Researcher: The target is a monooxygenase from unclassified Betaproteobacteria, and the binder is a 93-residue minibinder.

Target sequence: MVVVQVLWPQPPQTPDQARAIAERSAPRFRGKPGLLSKHYLRERETGMGGGMYVWESRVAAEAHYNAEWRARMTAENGHEPQVRYFDVPLVVDNTRETVS

Starting design: GSSAADARAEREKKEAKREFEAELRRLLRKLDRKEREYRRVAAALGAGSAAAQKVKREVASVGFHIDWAFLLYEVQIELIEKKAEEEKRRHHH

Predicted structure:
């Protein structure tokens, strides 16, 4: 299991606008192989936006965030995306009442 | 009532349109300026130069902001209409 944080600059948005925009892209991630969950993120202080993704494996995550993806995102946005990988040694899930 | 909610929605949509048009004009002027800068730098130093490639990315960034301006405007209109519809629903219940 790996968590990936992806951020890039975005224009100012109200909370309602940010939700509406996220909802437009949500179908793209439903049922995506290897993706366990995505949290849409906005960092209020910086205006950075993006997602926190939970992947089944680092292999699945790296296949998604490949060199072609990074080049395309940089070219389209004019900014290199900030991508950070986190290994996940343990999960406490209070919704499911599990530790794994 | 219903006509009050519709009248408010129309005023809010007109304001959203004015704000969008002002922002779009600002961005289109910036795009034109950056495209001219790209042409000058590419002519002087070559399109493959680091300097020309930097300006090319800045042009792409302005284009990205233009796309966001359209998206935010469309979303704002949807939110205004949803609010008015919810308000009318409460007054008919």

How does the design sit?

Modeller: Its second helix lies across two target helices and the neighbouring loops. Binder Trp68 rests against target Gln10, Pro11, Gln13 and Ile21, and binder Phe64 meets target Asn77. The binder's Leu71, Leu72, Val75 and Leu79 line the target helix running through Asp16 to Arg24. Binder Gln76 hydrogen-bonds to target Gln17, while binder Glu74 and Glu78 form salt bridges with target Arg24. All structures and binding effects here are computed predictions, not measurements.

Researcher: Each round starts from the best design so far, the parent sequence. How does L79R affect the thermodynamic favourability of binding?

Modeller: It is predicted to fall sharply. Binder Leu79 lies against target Asp16 and Gln17, and with arginine the binder cannot be placed reliably. Although arginine could in principle pair with the aspartate, this spot may prefer a compact nonpolar side chain. Leucine stays.

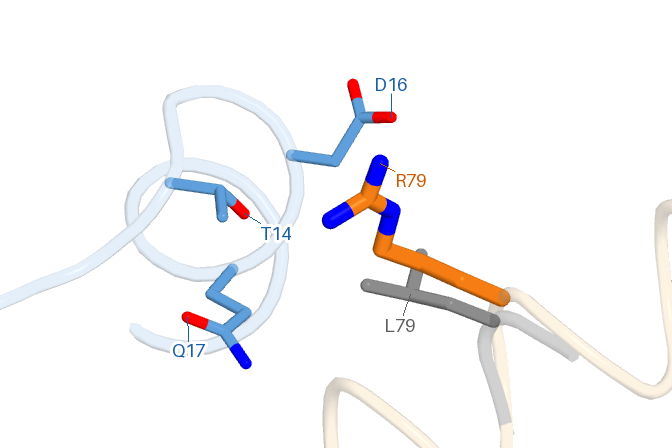
L79R overlaid on the parent's pose, with the old side chain in gray, the new one in orange, and target Thr14, Asp16 and Gln17 in blue. These views use one predicted model apiece and draw its polar contacts as dashes; only those that persist from model to model count as bonds in the text.

Researcher: Does F64D leave the target bound more firmly than the parent sequence does?

Modeller: No, far less firmly in the prediction, so it is dropped. Binder Phe64 leans on target Asn77, whereas the aspartate variant has no dependable binding arrangement. Trading a broad nonpolar surface for a small charged group probably loses packing and makes shedding water costly.

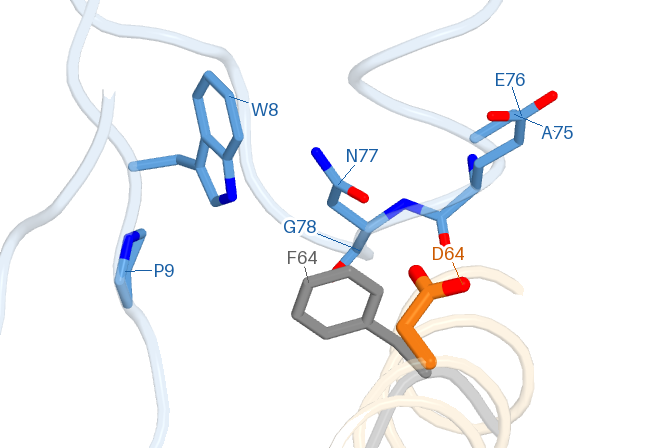
F64D overlaid on the parent's pose, near target Trp8, Pro9, Glu76 and Asn77.

Researcher: For binding, is L72N an upgrade or a downgrade?

Modeller: A large predicted downgrade, and it is not kept. Binder Leu72 touches target Gln17 in the middle of the interface, and asparagine leaves the docking uncertain. The two side chains are similar in size, which suggests that leucine's nonpolar character matters.

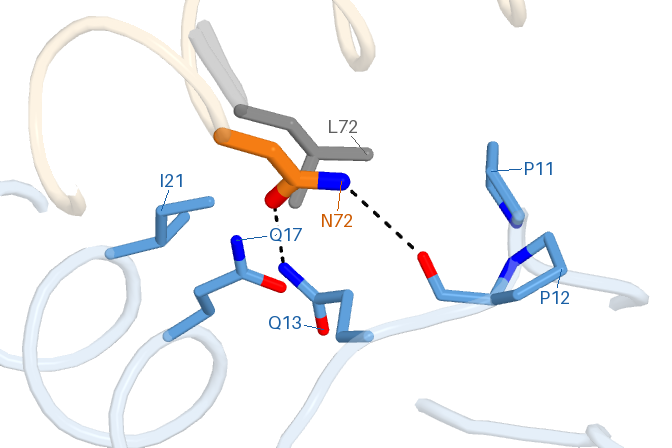
L72N among target Pro11, Gln13, Gln17 and Ile21.

Researcher: What does V75H do to the favourability of binding?

Modeller: It goes down steeply, as modelled. Binder Val75 nestles among target Gln17, Ala20 and Arg24, along one face of a helix. No trustworthy placement emerges with histidine, whose larger, more polar ring may not fit where the helices approach closely. Valine remains.

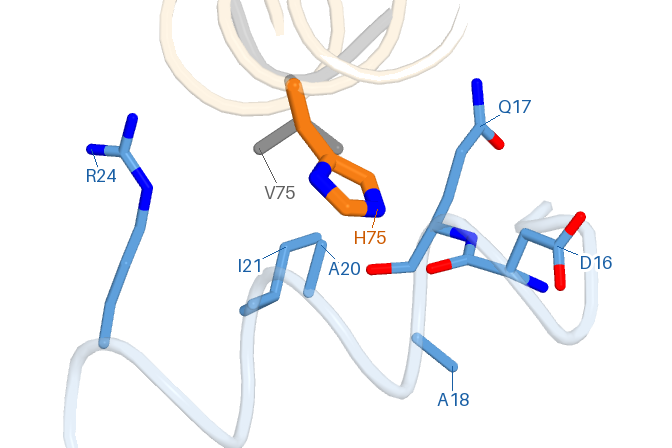
V75H overlaid on the parent's pose, beside target Gln17, Ala20, Ile21 and Arg24.

Researcher: I'm curious whether L72M holds the target more firmly.

Modeller: No, less firmly by prediction, so the parent sequence stands. Methionine keeps leucine's contact with target Gln17. Elsewhere, binder Phe64 picks up target Pro11 and Glu76, while binder Trp68 loses target Gln10. The longer, more flexible chain may shift the surrounding packing unfavourably, even though new contacts appear.

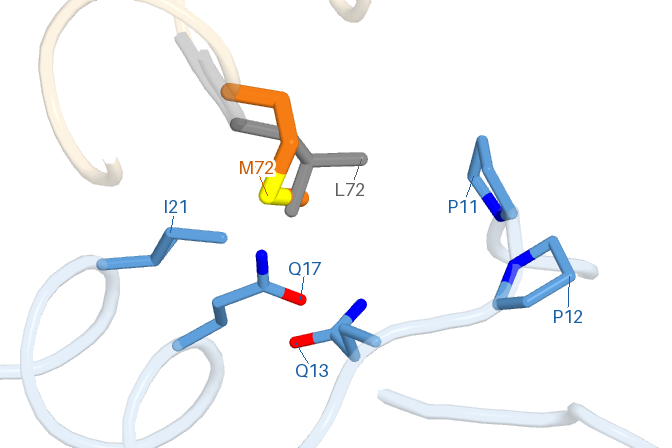
L72M with target Pro11, Gln13, Gln17 and Ile21.

Researcher: Is the L72F variant an upgrade or a downgrade?

Modeller: A severe downgrade in predicted binding, and it is discarded. Leucine's fit against target Gln17 gives way to an unresolved docking. Phenylalanine is hydrophobic too, so the likely difficulty is the size and shape of its rigid ring.

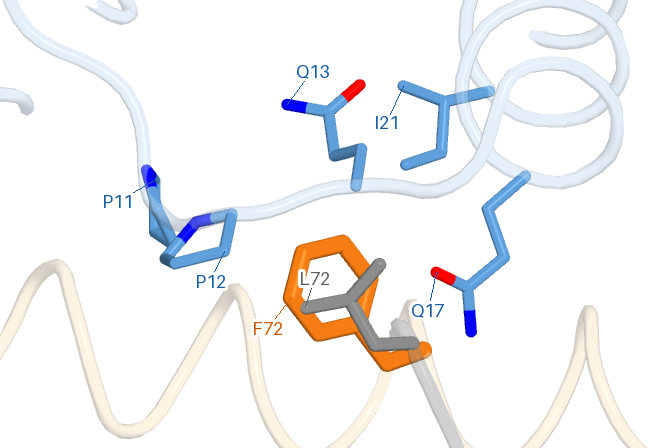
L72F beside target Pro11, Gln13, Gln17 and Ile21.

Researcher: How is the favourability of binding affected by E74R?

Modeller: It is predicted to be essentially unaffected. Binder Glu74's salt bridge to target Arg24 is replaced by an arginine lying against that residue, bringing positive charges together. Binder Leu72 gains target Pro11, and binder Val75 loses target Arg24. The bridge may be worth little, as is common when water competes for the charges. The parent sequence is retained.

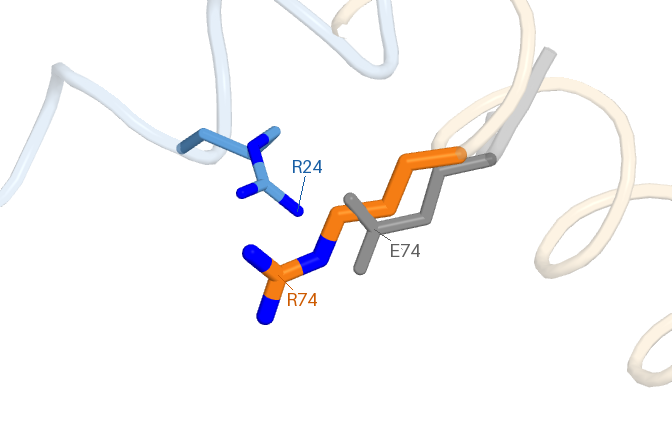
E74R next to target Arg24.

Researcher: Would E74K leave the target more firmly bound?

Modeller: No, about as firmly in the model, so glutamate stays. Lysine likewise trades the salt bridge for like-charge contact with target Arg24, with the same gain at binder Leu72 and loss at binder Val75. Both reversals being tolerated suggests that charge matters little at this position.

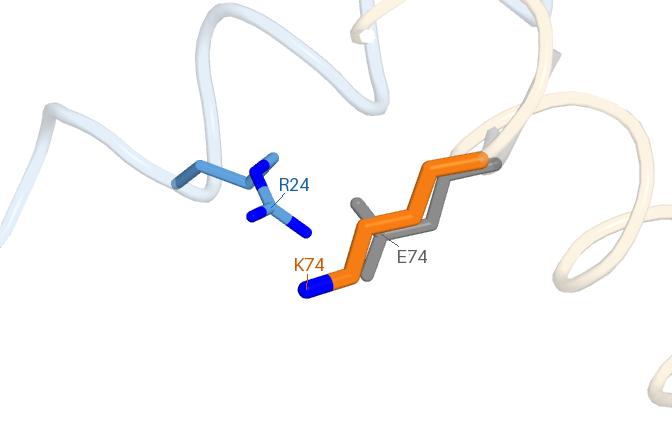
E74K next to target Arg24.

Researcher: Is A60S a step up or down for binding?

Modeller: Neither; it is a predicted sideways move and is not carried forward. Binder Ala60 only grazes target Ala75 and Glu76. Serine brushes those and target Gly78, while binder Glu74 adds packing against target Arg24. The position seems too peripheral for an extra hydroxyl to matter.

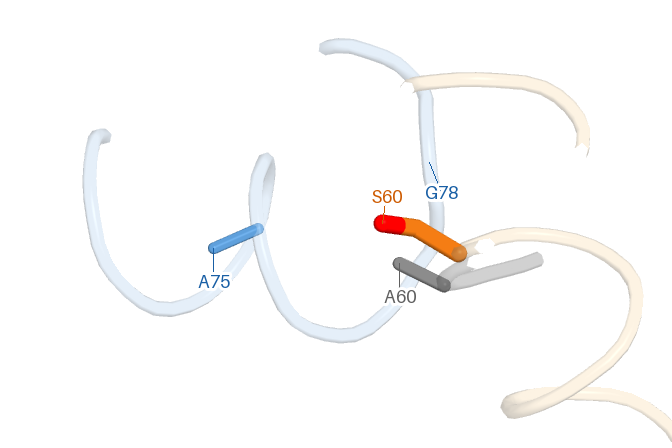
A60S near target Ala75 and Gly78.

Researcher: What happens to the thermodynamics of binding with L72D?

Modeller: Binding is computed to become much less favourable. Where leucine meets target Gln17, aspartate leaves the binder without a well-defined position. Burying a carboxylate is probably costly, and the substitutions tried here together suggest a need for both leucine's shape and its hydrophobicity. Leucine is kept.

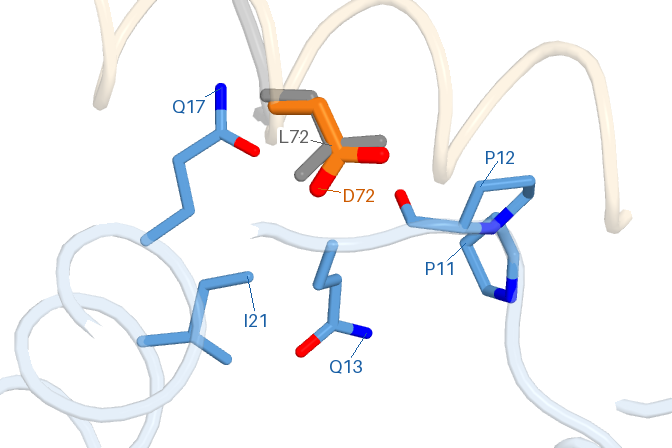
L72D among target Pro11, Gln13, Gln17 and Ile21.

Researcher: Does F64I give a firmer hold than the parent sequence?

Modeller: No, the predicted hold is about the same, and phenylalanine stays. Isoleucine preserves the contact with target Asn77 and adds target Glu76, while binder Val75 loses target Ala20. Set beside the aspartate result, this suggests that nonpolar bulk can serve here without an aromatic ring.

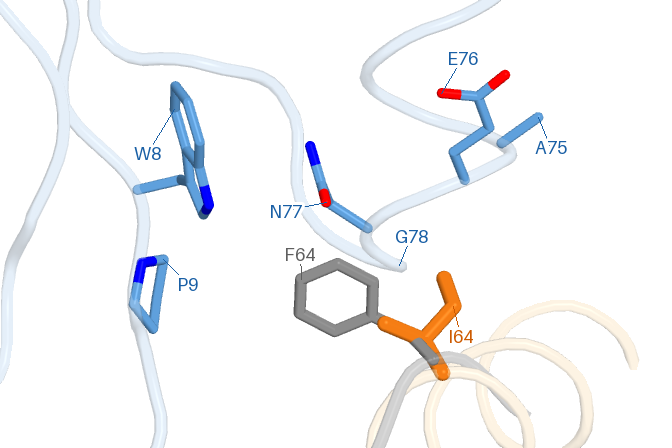
F64I near target Trp8, Pro9, Glu76 and Asn77.

Researcher: Is L71Y an upgrade or a downgrade?

Modeller: A downgrade in modelled binding, so it is set aside. Binder Leu71 sits against target Ile21 and Arg24, but the tyrosine variant's placement is uncertain. Leucine plausibly suits the isoleucine and the hydrocarbon stretch of the arginine better than a long ring with a polar tip does.

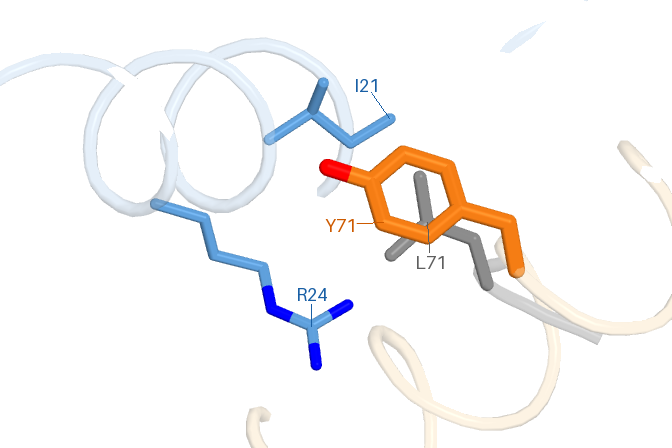
L71Y beside target Ile21 and Arg24.

Researcher: How does D67R affect the favourability of binding?

Modeller: It goes up in the prediction, and this variant becomes the parent sequence. Binder Asp67 has no consistent partner, whereas arginine hydrogen-bonds to the backbone of target Glu76. Its reach probably helps, since its donor groups can get to a carbonyl that is otherwise too distant. Removing a negative charge near that glutamate may contribute too.

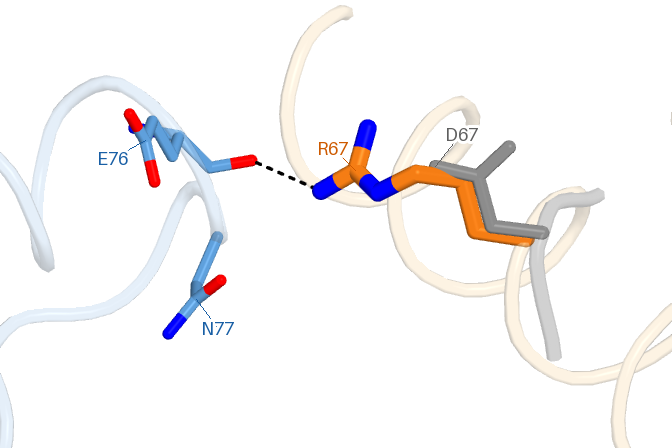
D67R with target Glu76 and Asn77.

Researcher: With Arg67 in the binder, does V75I leave the target bound more firmly?

Modeller: No, it is expected to bind less firmly, so valine stays. Isoleucine touches the same target residues, Gln17, Ala20 and Arg24, but binder Leu72 loses the contact it makes with target Ile21 in the current parent sequence. Even one extra carbon may wedge the helices apart.

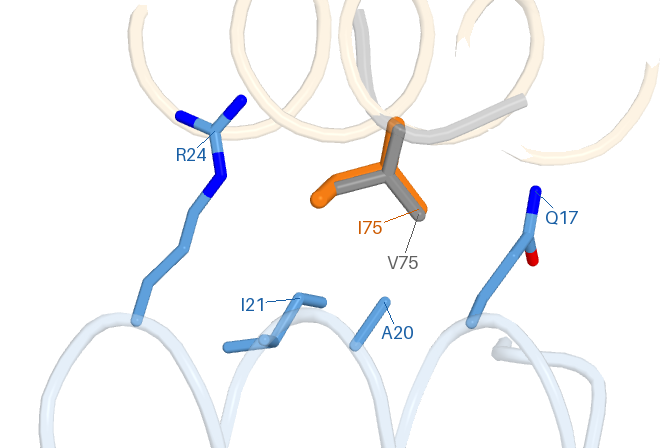
V75I among target Gln17, Ala20, Ile21 and Arg24.

Researcher: For binding, is F64L an upgrade or a downgrade?

Modeller: A predicted downgrade, and it is not adopted. Binder Phe64 now reaches target Trp8 as well as Asn77. Leucine retains only Asn77, and binder Ser61 loses a hydrogen bond to target His79. Since isoleucine is tolerated, shape may matter alongside hydrophobicity, although that round uses an earlier parent sequence.

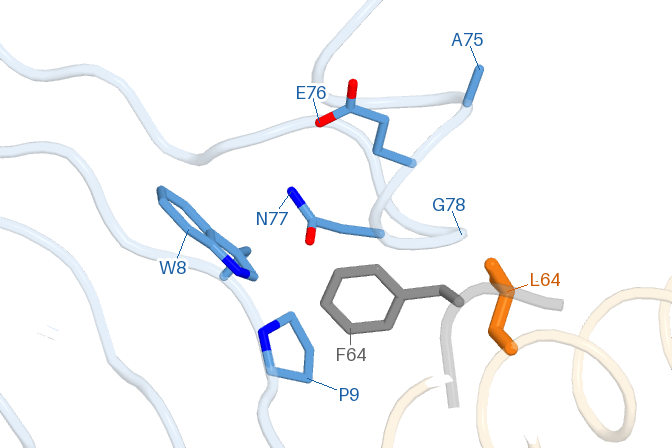
F64L near target Trp8, Pro9, Glu76 and Asn77.

Researcher: How does the favourability of binding respond to E78A?

Modeller: It is about unchanged, as computed, and the parent sequence stands. Binder Glu78's salt bridge with target Arg24 disappears, and alanine makes no lasting contact. Binder Arg67 meanwhile gains a hydrogen bond to target Asn77. Either the bridge contributes little or the new bond offsets its loss.

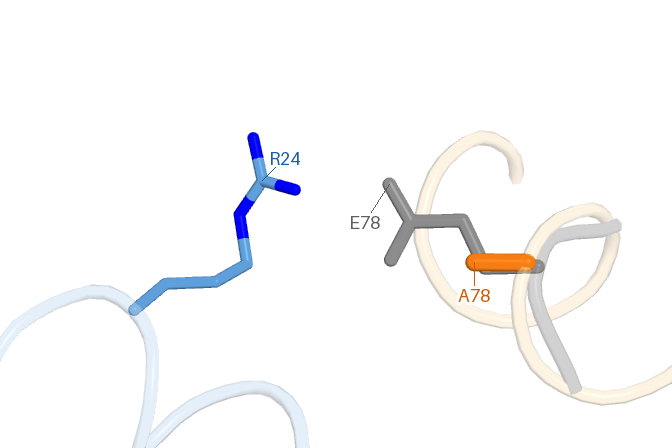
E78A next to target Arg24.

Researcher: I'm curious whether W68N binds the target more firmly.

Modeller: No, much less firmly by prediction, so tryptophan is retained. Binder Trp68 spans target Gln10, Pro11, Gln13 and Ile21, while asparagine reaches only Pro11. The broad indole ring appears to bridge the target's loop and helix in a way that a small amide cannot.

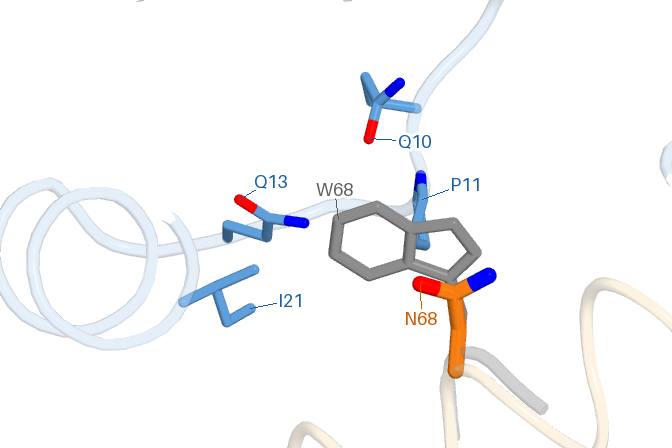
W68N with target Gln10, Pro11, Gln13 and Ile21.

Researcher: Is V75Y a step up or down?

Modeller: A large step down in predicted binding, and it is dropped. Valine's seat among target Gln17, Ala20 and Arg24 gives way to a complex with no reliable geometry. Crowding would explain all the substitutions here, with isoleucine costing something and the histidine and tyrosine rings much more.

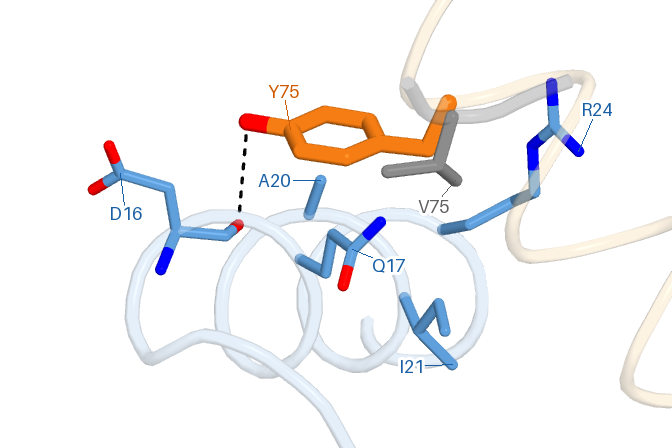
V75Y beside target Gln17, Ala20, Ile21 and Arg24.

Researcher: How is the thermodynamic favourability of binding affected by H65Y?

Modeller: It is predicted to rise, and the substitution is kept. Binder His65 has no persistent target contact, whereas tyrosine lies against target Pro11. Aromatic faces often pair well with proline rings, which may explain the gain. Other new contacts could share in it: binder Phe64 meets target His79, binder Leu72 meets target Gln13, and binder Arg67 hydrogen-bonds to target Asn77.

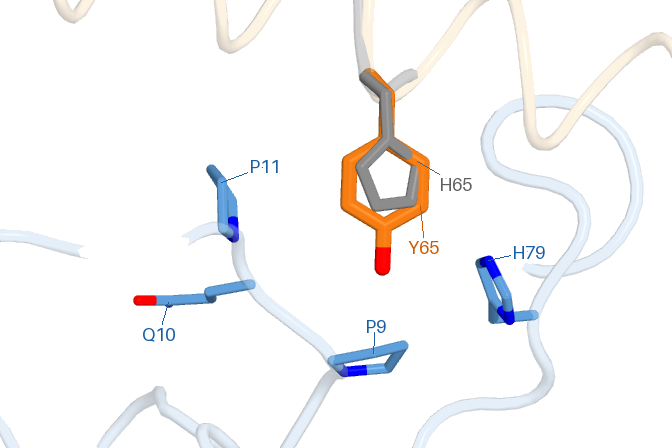
H65Y with target Pro9, Gln10, Pro11 and His79.

Researcher: Which design comes out best overall?

Modeller: The D67R/H65Y variant, which is predicted to bind far better than the starting design and has a confidently modelled interface.

Final sequence: GSSAADARAEREKKEAKREFEAELRRLLRKLDRKEREYRRVAAALGAGSAAAQKVKREVASVGFYIRWAFLLYEVQIELIEKKAEEEKRRHHH

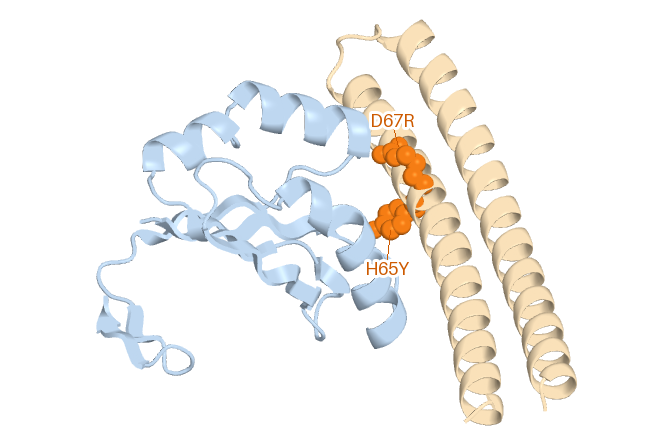
The whole final complex, with the target in pale blue, the binder in pale orange, and the substituted binder side chains Tyr65 and Arg67 as orange spheres.

Researcher: What does this target want from a binder?

Modeller: The predictions favour a closely fitted nonpolar stripe along the binder's second helix. That means a broad tryptophan at 68 across the target's Pro11 loop and Ile21, leucines at 71, 72 and 79 along the target helix, and a small valine at 75 facing target Ala20. Binder position 64 suits nonpolar bulk near target Asn77, with phenylalanine retained, isoleucine tolerated in the starting design and leucine poorer in a later one.

Beside that stripe, they favour side chains that reach additional target surface: tyrosine at 65 against target Pro11, and arginine at 67 donating hydrogen bonds to the target's Glu76 backbone and Asn77. Binder Ser61 and Gln76 hydrogen-bond to target His79 and Gln17 respectively, though no round tests them. The salt bridges to target Arg24 from binder positions 74 and 78 each appear dispensable when changed alone.

The changes the predictions disfavour in the binder are aspartate at 64, arginine at 79, a small polar residue at 68, tyrosine at 71, polar or differently shaped replacements at 72, and added bulk at 75.